# A nanobody on the helical face of ChaB

The starting design was a 114-residue nanobody that lay against helices of the cation transport regulator ChaB, using all three CDRs and part of its framework.

Target sequence: MNVPYQIPGRAPDEDRSQNVSSYWRERFTEEPYYTEGDRYEDYESAYLVGHEARIRENARAYDQVEAELHRDWEAKRGTDGLSWSKARHAVKRAWENAADFVSGDSKPKP

Starting nanobody: QVQLQESGGGLVQAGGSLRLSCAASGSISSNADMGWYRQAPGKQREFVAISYGGRTVYAGSVKGRFTISRDNAKNTVYLQMNSLEPEDTAVYYCNVDVDYREYWGQGTQVTVSA

Folding the sequences together gives this model.
Amino acid sequence: MNVPYQIPGRAPDEDRSQNVSSYWRERFTEEPYYTEGDRYEDYESAYLVGHEARIRENARAYDQVEAELHRDWEAKRGTDGLSWSKARHAVKRAWENAADFVSGDSKPKP
Amino acid sequence: QVQLQESGGGLVQAGGSLRLSCAASGSISSNADMGWYRQAPGKQREFVAISYGGRTVYAGSVKGRFTISRDNAKNTVYLQMNSLEPEDTAVYYCNVDVDYREYWGQGTQVTVSA
């Protein structure tokens, strides 16, 4: 019953961003694109981008949106962000994982 | 290991054209990401173009003037640069991502004179 699909204590966008970041911080080292020595801080924005893009997008598949995400990434990554070739793996994984949040599942699983 | 060999840079007058090549040696799959970045003196390296998954993507500043292409049989990516402007002056770097590993070439200088 009682809220198996809800994320408790969630205020709007701020809590969602914190939960997304907490989820990936605990798991990013298990991903195939992880390289020994990578820091979570280098990946965090990619995970947020992928998750938030999925939340905003209802109808199009990732392949139809990826070029837009790439342009946004290069415009925003600043002086020290990951190249798209590296970041796109994390963006895509977070997009796929976010489907559970859109469908109402309480937490996505890898 | 993957080794990258860029070629095709040089000096050209504004309005001219150059074609860059980057050949990857070693074992790579046809699914590798292959692309180009550039760095002007005193500026950060910026994205130019990439080919991956059957698609191509361009930075806004070069769209319509530059064309990326690849020959998967030769593990080579090309950048055709037309209508060159002095702002295109930079070292151009080949970038390849194979099996989640990123490789960079040594760079080739492109200088566009007014």

Numbering runs sequentially along each chain, with no antibody scheme. All structures and outcomes here come from computation, and no affinity was measured.

The binder's CDR2 lay along target D63, E66 and H70 and reached W84 and R88, while D33 in CDR1 formed a salt bridge with R88. CDR3 covered target S83, S85 and H89, plus P32 and Y33 in a loop. Framework residues met target H70, E74 and T79. Every mutation below is on the binder, and each trial was built on the incumbent, the best design up to then.

## CDR2 and CDR3 around target W84 and S85

Trial 1 combined Y52→F and D97→E. Y52 had rested against target E66, W84 and R88, hydrogen bonding to the first two, and D97 had touched S85. The binder bearing these mutations was predicted to stick worse than the starting design. It could not be placed reliably on the target. Losing the tyrosine hydroxyl may have hurt, as may the longer acid at 97.

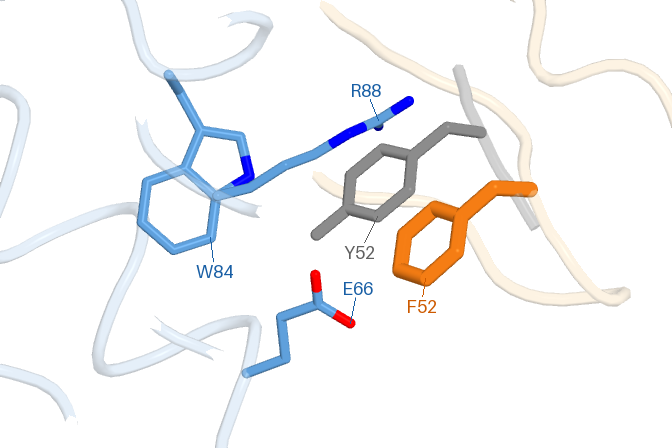
Y52→F beside target E66, W84 and R88, with the old side chain gray, the new one orange and target residues blue. Dashes in these pictures mark polar contacts in a single prediction; the text counts only contacts that most of the models share.

Trial 2 made D97→N and E102→D in CDR3, where D97 had touched target S85 and E102 had hydrogen bonded to S83. For this variant, predicted binding improved, and it became the incumbent. Both contacts persisted. A shorter acid may hold the S83 bond with less flexibility, and a neutral amide may sit more comfortably against S85, but the two effects could not be separated.

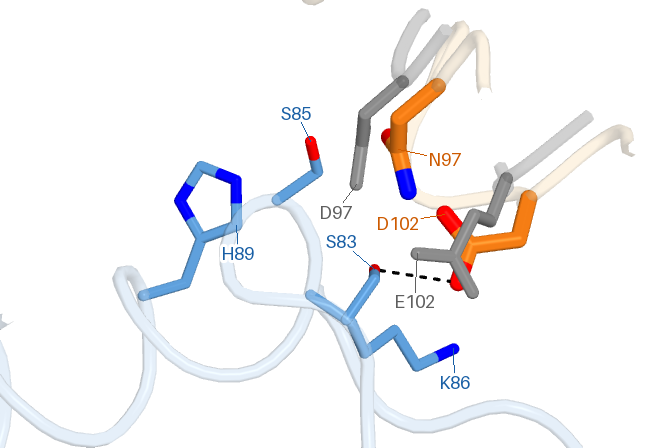
E102→D and D97→N with target S83, S85, K86 and H89.

Trial 3 paired Y52→F with D102→S, changing the ring against target E66, W84 and R88 and the acid bonded to S83. Scored against the incumbent, its computed binding was far worse. No dependable binding mode emerged. Phenylalanine cannot make tyrosine's side-chain hydrogen bonds, and serine may have been too short to reach S83.

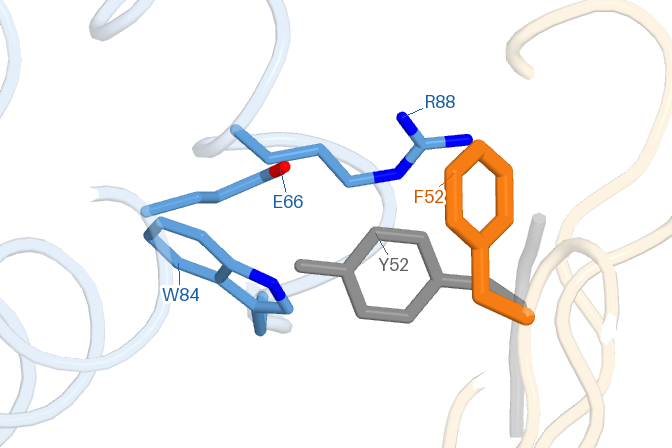
Y52→F with target E66, W84 and R88.

## CDR1 and its neighbors across the face

Trial 4 introduced I28→V, A32→S and R55→K. Neither CDR1 residue had a lasting contact, whereas R55 had leaned on target E66, formed a salt bridge with it and hydrogen bonded to the D63 backbone. The binder bearing all three was predicted to stick better, and took over as incumbent. K55 kept only the salt bridge, V28 and S32 stayed off the target, and framework R45 gained a hydrogen bond to the target G81 backbone. The D63 bond thus looked dispensable, though the source of the gain was unclear.

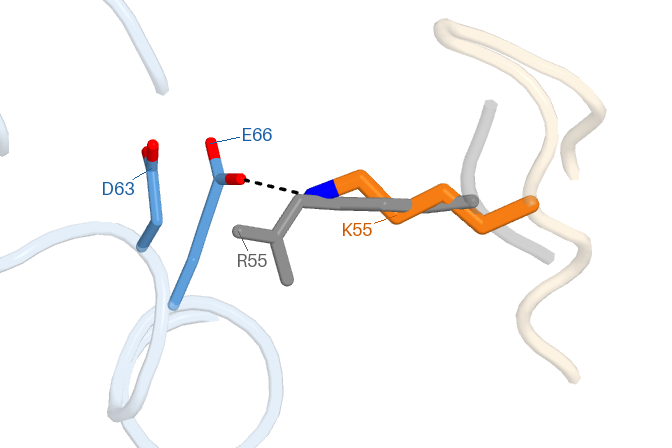
R55→K with target D63 and E66.

Trial 5 tried D33→N and N95→R. Binder D33 had a salt bridge to target R88 and lay hydrogen bonded against S85, while N95 only grazed S83 and S85. Predicted binding deteriorated sharply for this variant, and its position on the target was uncertain. Together the mutations removed a negative charge and added a bulky positive one near target K86 and R88, probably a poor match for that basic patch.

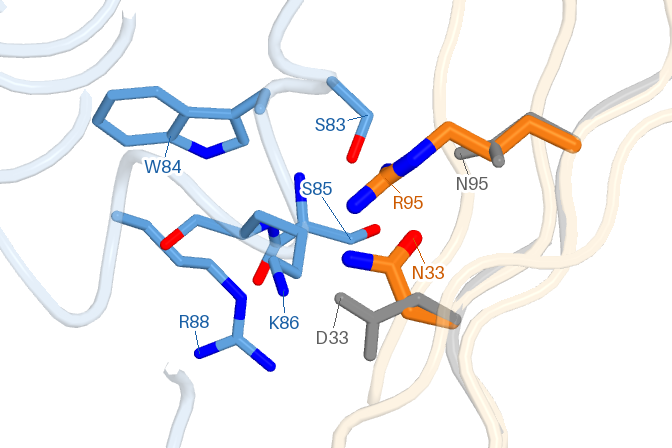
D33→N and N95→R with target S83, W84, S85, K86 and R88.

Trial 6 carried Y52→A, V57→L and Y100→N. Y52 had met target E66, W84 and R88, V57 had brushed H70, and Y100 had rested on P32, Y33 and H89. Against the incumbent, modelled binding was judged far worse. No trustworthy arrangement was found. Removing both aromatic rings probably cost much of the buried surface, and obscured any effect of L57.

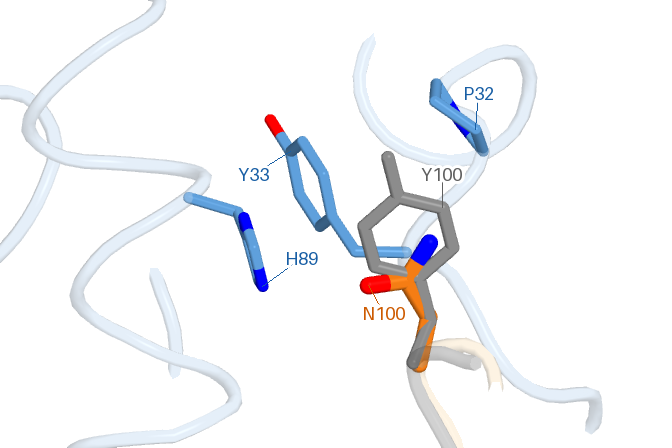
Y100→N with target P32, Y33 and H89.

## The CDR3 contact with target S83

Trial 7 combined S32→A, at a position clear of the target, with D102→N, at the hydrogen bond to target S83. The binder bearing them was expected to stick far worse than the incumbent. It had no well-defined placement. Since earlier incumbents had carried A32, suspicion fell more on N102: asparagine keeps aspartate's size but lacks the charge that strengthens a bond to a hydroxyl.

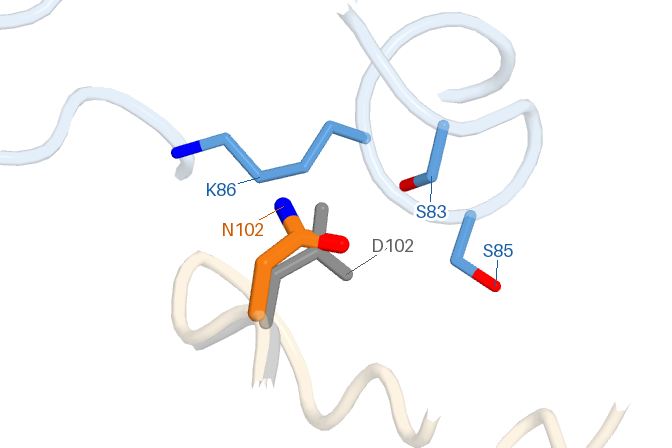
D102→N with target S83, S85 and K86.

Trial 8 made N97→Y and D102→T, replacing the residues at target S85 and S83 respectively. For this variant, computed binding fell steeply, and the complex could not be modelled with confidence. A large ring may have crowded S85, while threonine gave up the carboxylate. Either could account for the result.

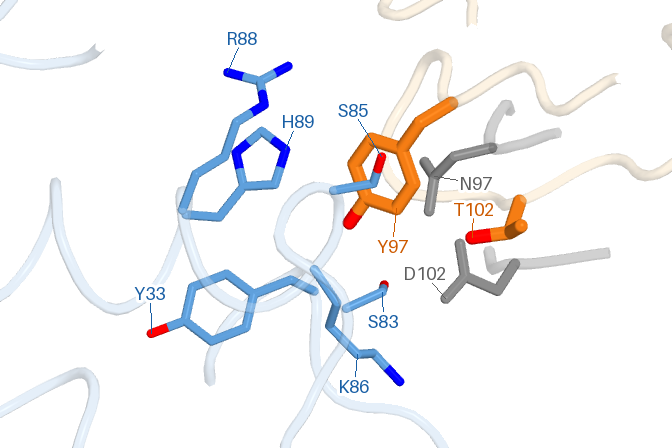
N97→Y and D102→T with target Y33, S83, S85, K86, R88 and H89.

Trial 9 paired S29→T with D102→E. S29 had no persistent target contact, and D102 had hydrogen bonded to target S83. Scored against the incumbent, the variant was predicted to bind worse. T29 remained free, and E102 touched S83 without the hydrogen bond. Binder Y37 moved from target S83 and W84 to E74, I50 gained contact with H70, and Q44 lost T79. The longer acid may have nudged the nanobody into a less favorable seat.

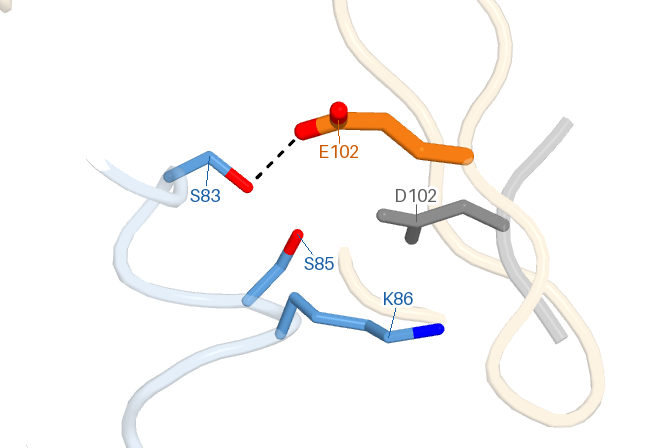
D102→E with target S83, S85 and K86.

Trial 10 joined S32→D to D102→E, again changing a noncontacting CDR1 residue and the partner of target S83. The binder bearing this pair was predicted to stick far worse. E102 kept the S83 bond and D32 found no partner. However, binder R45 lost its hydrogen bonds to target R77 and G81, and I50 came away from W84. Preserving the local bond did not preserve the wider fit.

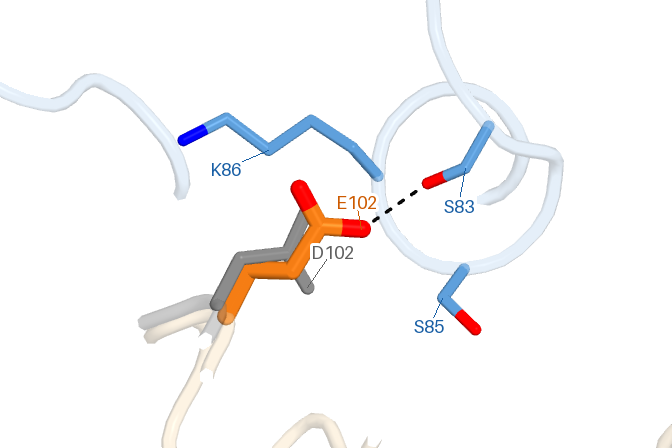
D102→E beside target S83, S85 and K86.

Trial 11 combined N31→D with D102→E. N31 had stood clear of the target, and D102 had its bond to target S83. Predicted binding deteriorated greatly. D31 made no lasting contact, E102 bonded to both S83 and S85, and binder Y37 gained a bond to E74. Meanwhile Y37 left S83, binder D33 lost its S85 bond, and R45 lost its bond to R77. Each return to glutamate had disturbed contacts elsewhere, suggesting that aspartate's length fitted better, although the CDR1 mutations may have contributed.

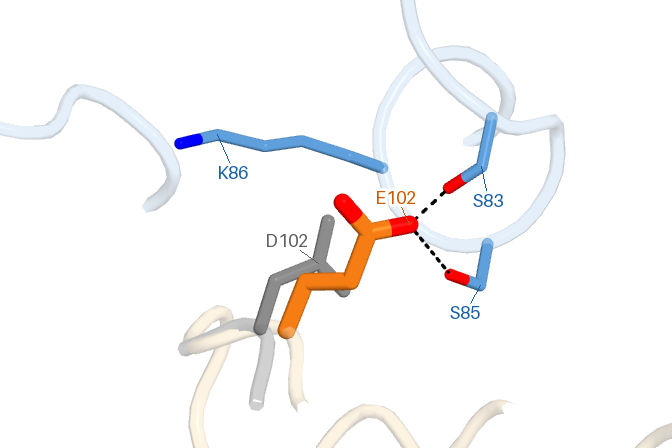
D102→E shown against target S83, S85 and K86.

## The aromatic contacts and the patch around target R88

Trial 12 made I50→L and Y100→P. I50 had lain against target W84, and Y100 against P32, Y33 and H89. Compared with the incumbent, computed binding was judged far worse, with no reliable placement. Proline cannot span the surface a tyrosine covers and may have bent CDR3, while leucine's different branching may have fitted W84 less well.

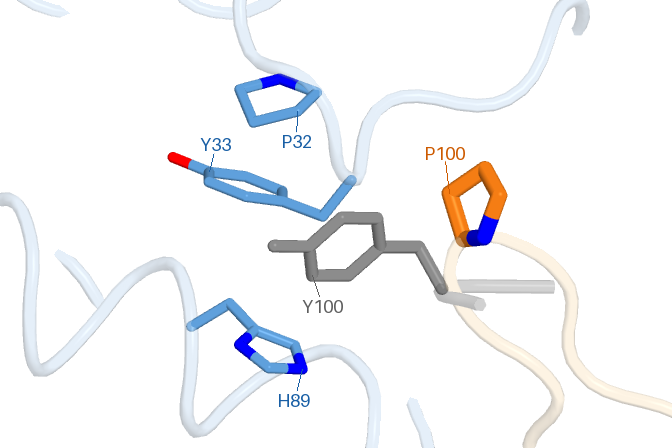
Y100→P with target P32, Y33 and H89.

Trial 13 tried D33→S and Y52→V. Both old residues had contacted target R88, with D33 also engaging S85 and Y52 also meeting E66 and W84. The binder bearing these mutations was predicted to stick far worse. Its orientation was unresolved. R88 stood to lose both a countercharge and the ring beside it, which these small side chains probably could not replace.

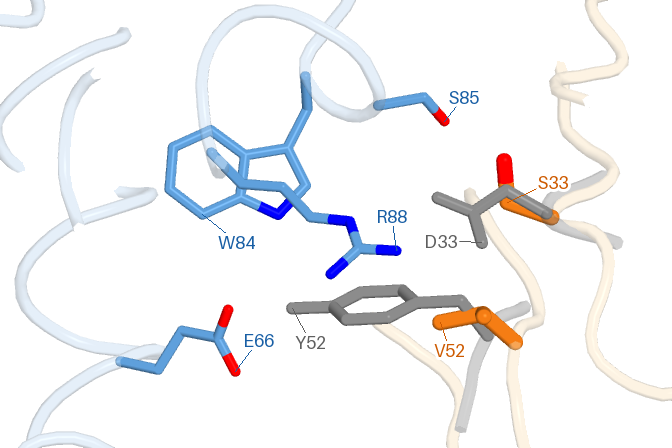
Y52→V and D33→S with target E66, W84, S85 and R88.

Trial 14 introduced D33→L, N97→R and Y100→S. Binder D33 had held target S85 and R88, N97 had touched S85, and Y100 had covered P32, Y33 and H89. For this variant, modelled binding dropped heavily, and no convincing complex emerged. A lost salt bridge, an arginine near basic target residues and a missing ring were all plausible causes.

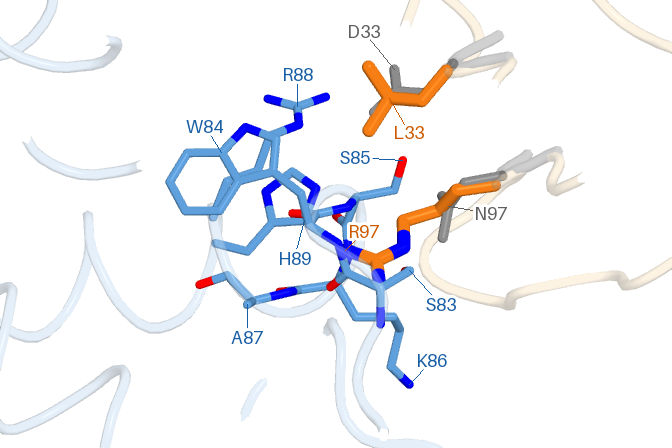
D33→L and N97→R with target S83, W84, S85, K86, A87, R88 and H89.

Trial 15 made G53→D and V57→N in CDR2. G53 had no regular target contact, and V57 had only skimmed target H70. Scored against the incumbent, the variant was predicted to bind better, so it was carried forward. D53 formed a salt bridge with R88, joining binder D33 there, and N57 hydrogen bonded to H70. Both underused positions gained a complementary polar partner, which probably explained the improvement, though neither was tested alone.

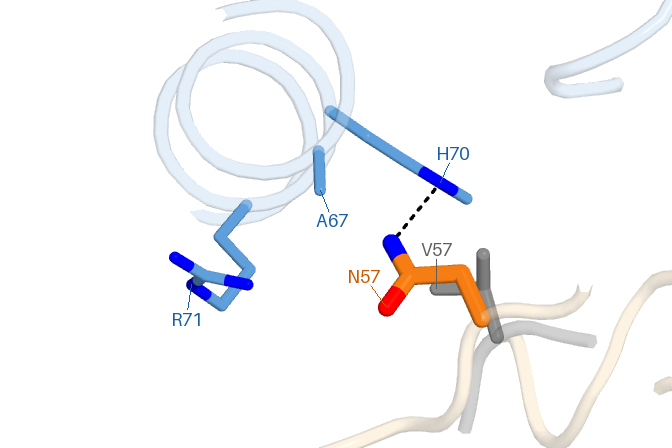
V57→N with target A67, H70 and R71.

Trial 16 combined D53→K and Y100→S. D53 had paired with target R88, and Y100 had leaned on P32, Y33 and H89. The binder bearing them was expected to stick far worse than the incumbent. Where it sat could not be established. Lysine likely turned attraction to R88 into repulsion, and serine offered little surface in place of the ring.

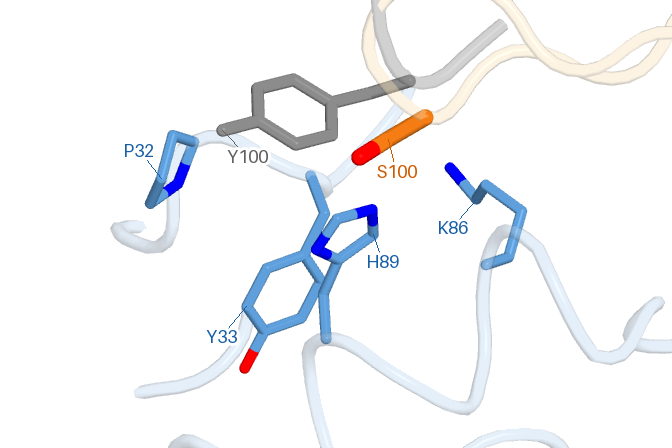
Y100→S with target P32, Y33, K86 and H89.

Trial 17 made I50→L, Y52→A and D53→G. I50 had rested on target W84, Y52 on E66, W84 and R88, and D53 had its salt bridge to R88. Predicted binding deteriorated severely for this variant. L50 only grazed W84 and S85, and neither A52 nor G53 kept a lasting contact. CDR2 appeared to have lost much of its hold on W84 and R88.

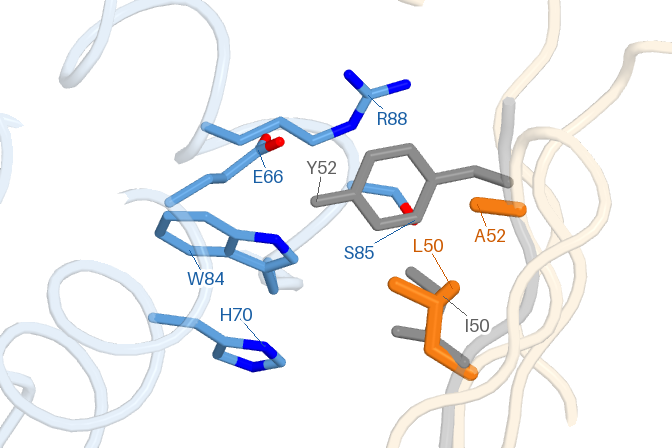
Y52→A and I50→L with target E66, H70, W84, S85 and R88.

## The complete interface

The best design was the trial 15 variant, carrying I28→V, A32→S, G53→D, R55→K, V57→N, D97→N and E102→D. Its predicted binding was far better than the starting design's, and its interface was modelled with confidence.

Final nanobody: QVQLQESGGGLVQAGGSLRLSCAASGSVSSNSDMGWYRQAPGKQREFVAISYDGKTNYAGSVKGRFTISRDNAKNTVYLQMNSLEPEDTAVYYCNVNVDYRDYWGQGTQVTVSA

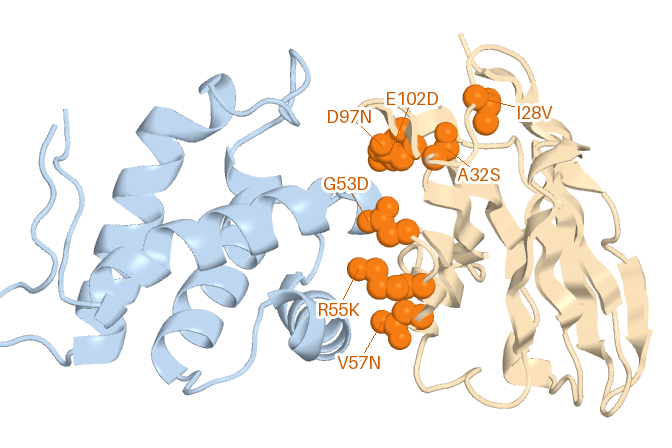
The final complex, with the target pale blue, the binder pale orange and side chains that differ from the start as orange spheres.

The predictions favored a polar interface supported by two tyrosines. Binder Y52 supplied a ring and hydroxyl among target E66, W84 and R88, with I50 beside W84, and Y100 covered target P32, Y33 and H89. Framework Y37, Q44, R45 and F47 extended the contact across target H70, E74, R77, T79, S83 and W84, but were never mutated.

The favored charges complemented the target: aspartates at binder 33 and 53 for R88, and lysine at 55 for E66. Compact polar side chains suited the rest, with N57 at target H70, N97 at S85 and D102 at S83.

Because mutations always came in groups, each preference remains an inference. With that limit, the predictions argued against replacing either tyrosine, removing the acids at R88, placing positive or bulky residues near target S85 and R88, and lengthening or neutralizing the aspartate at binder 102.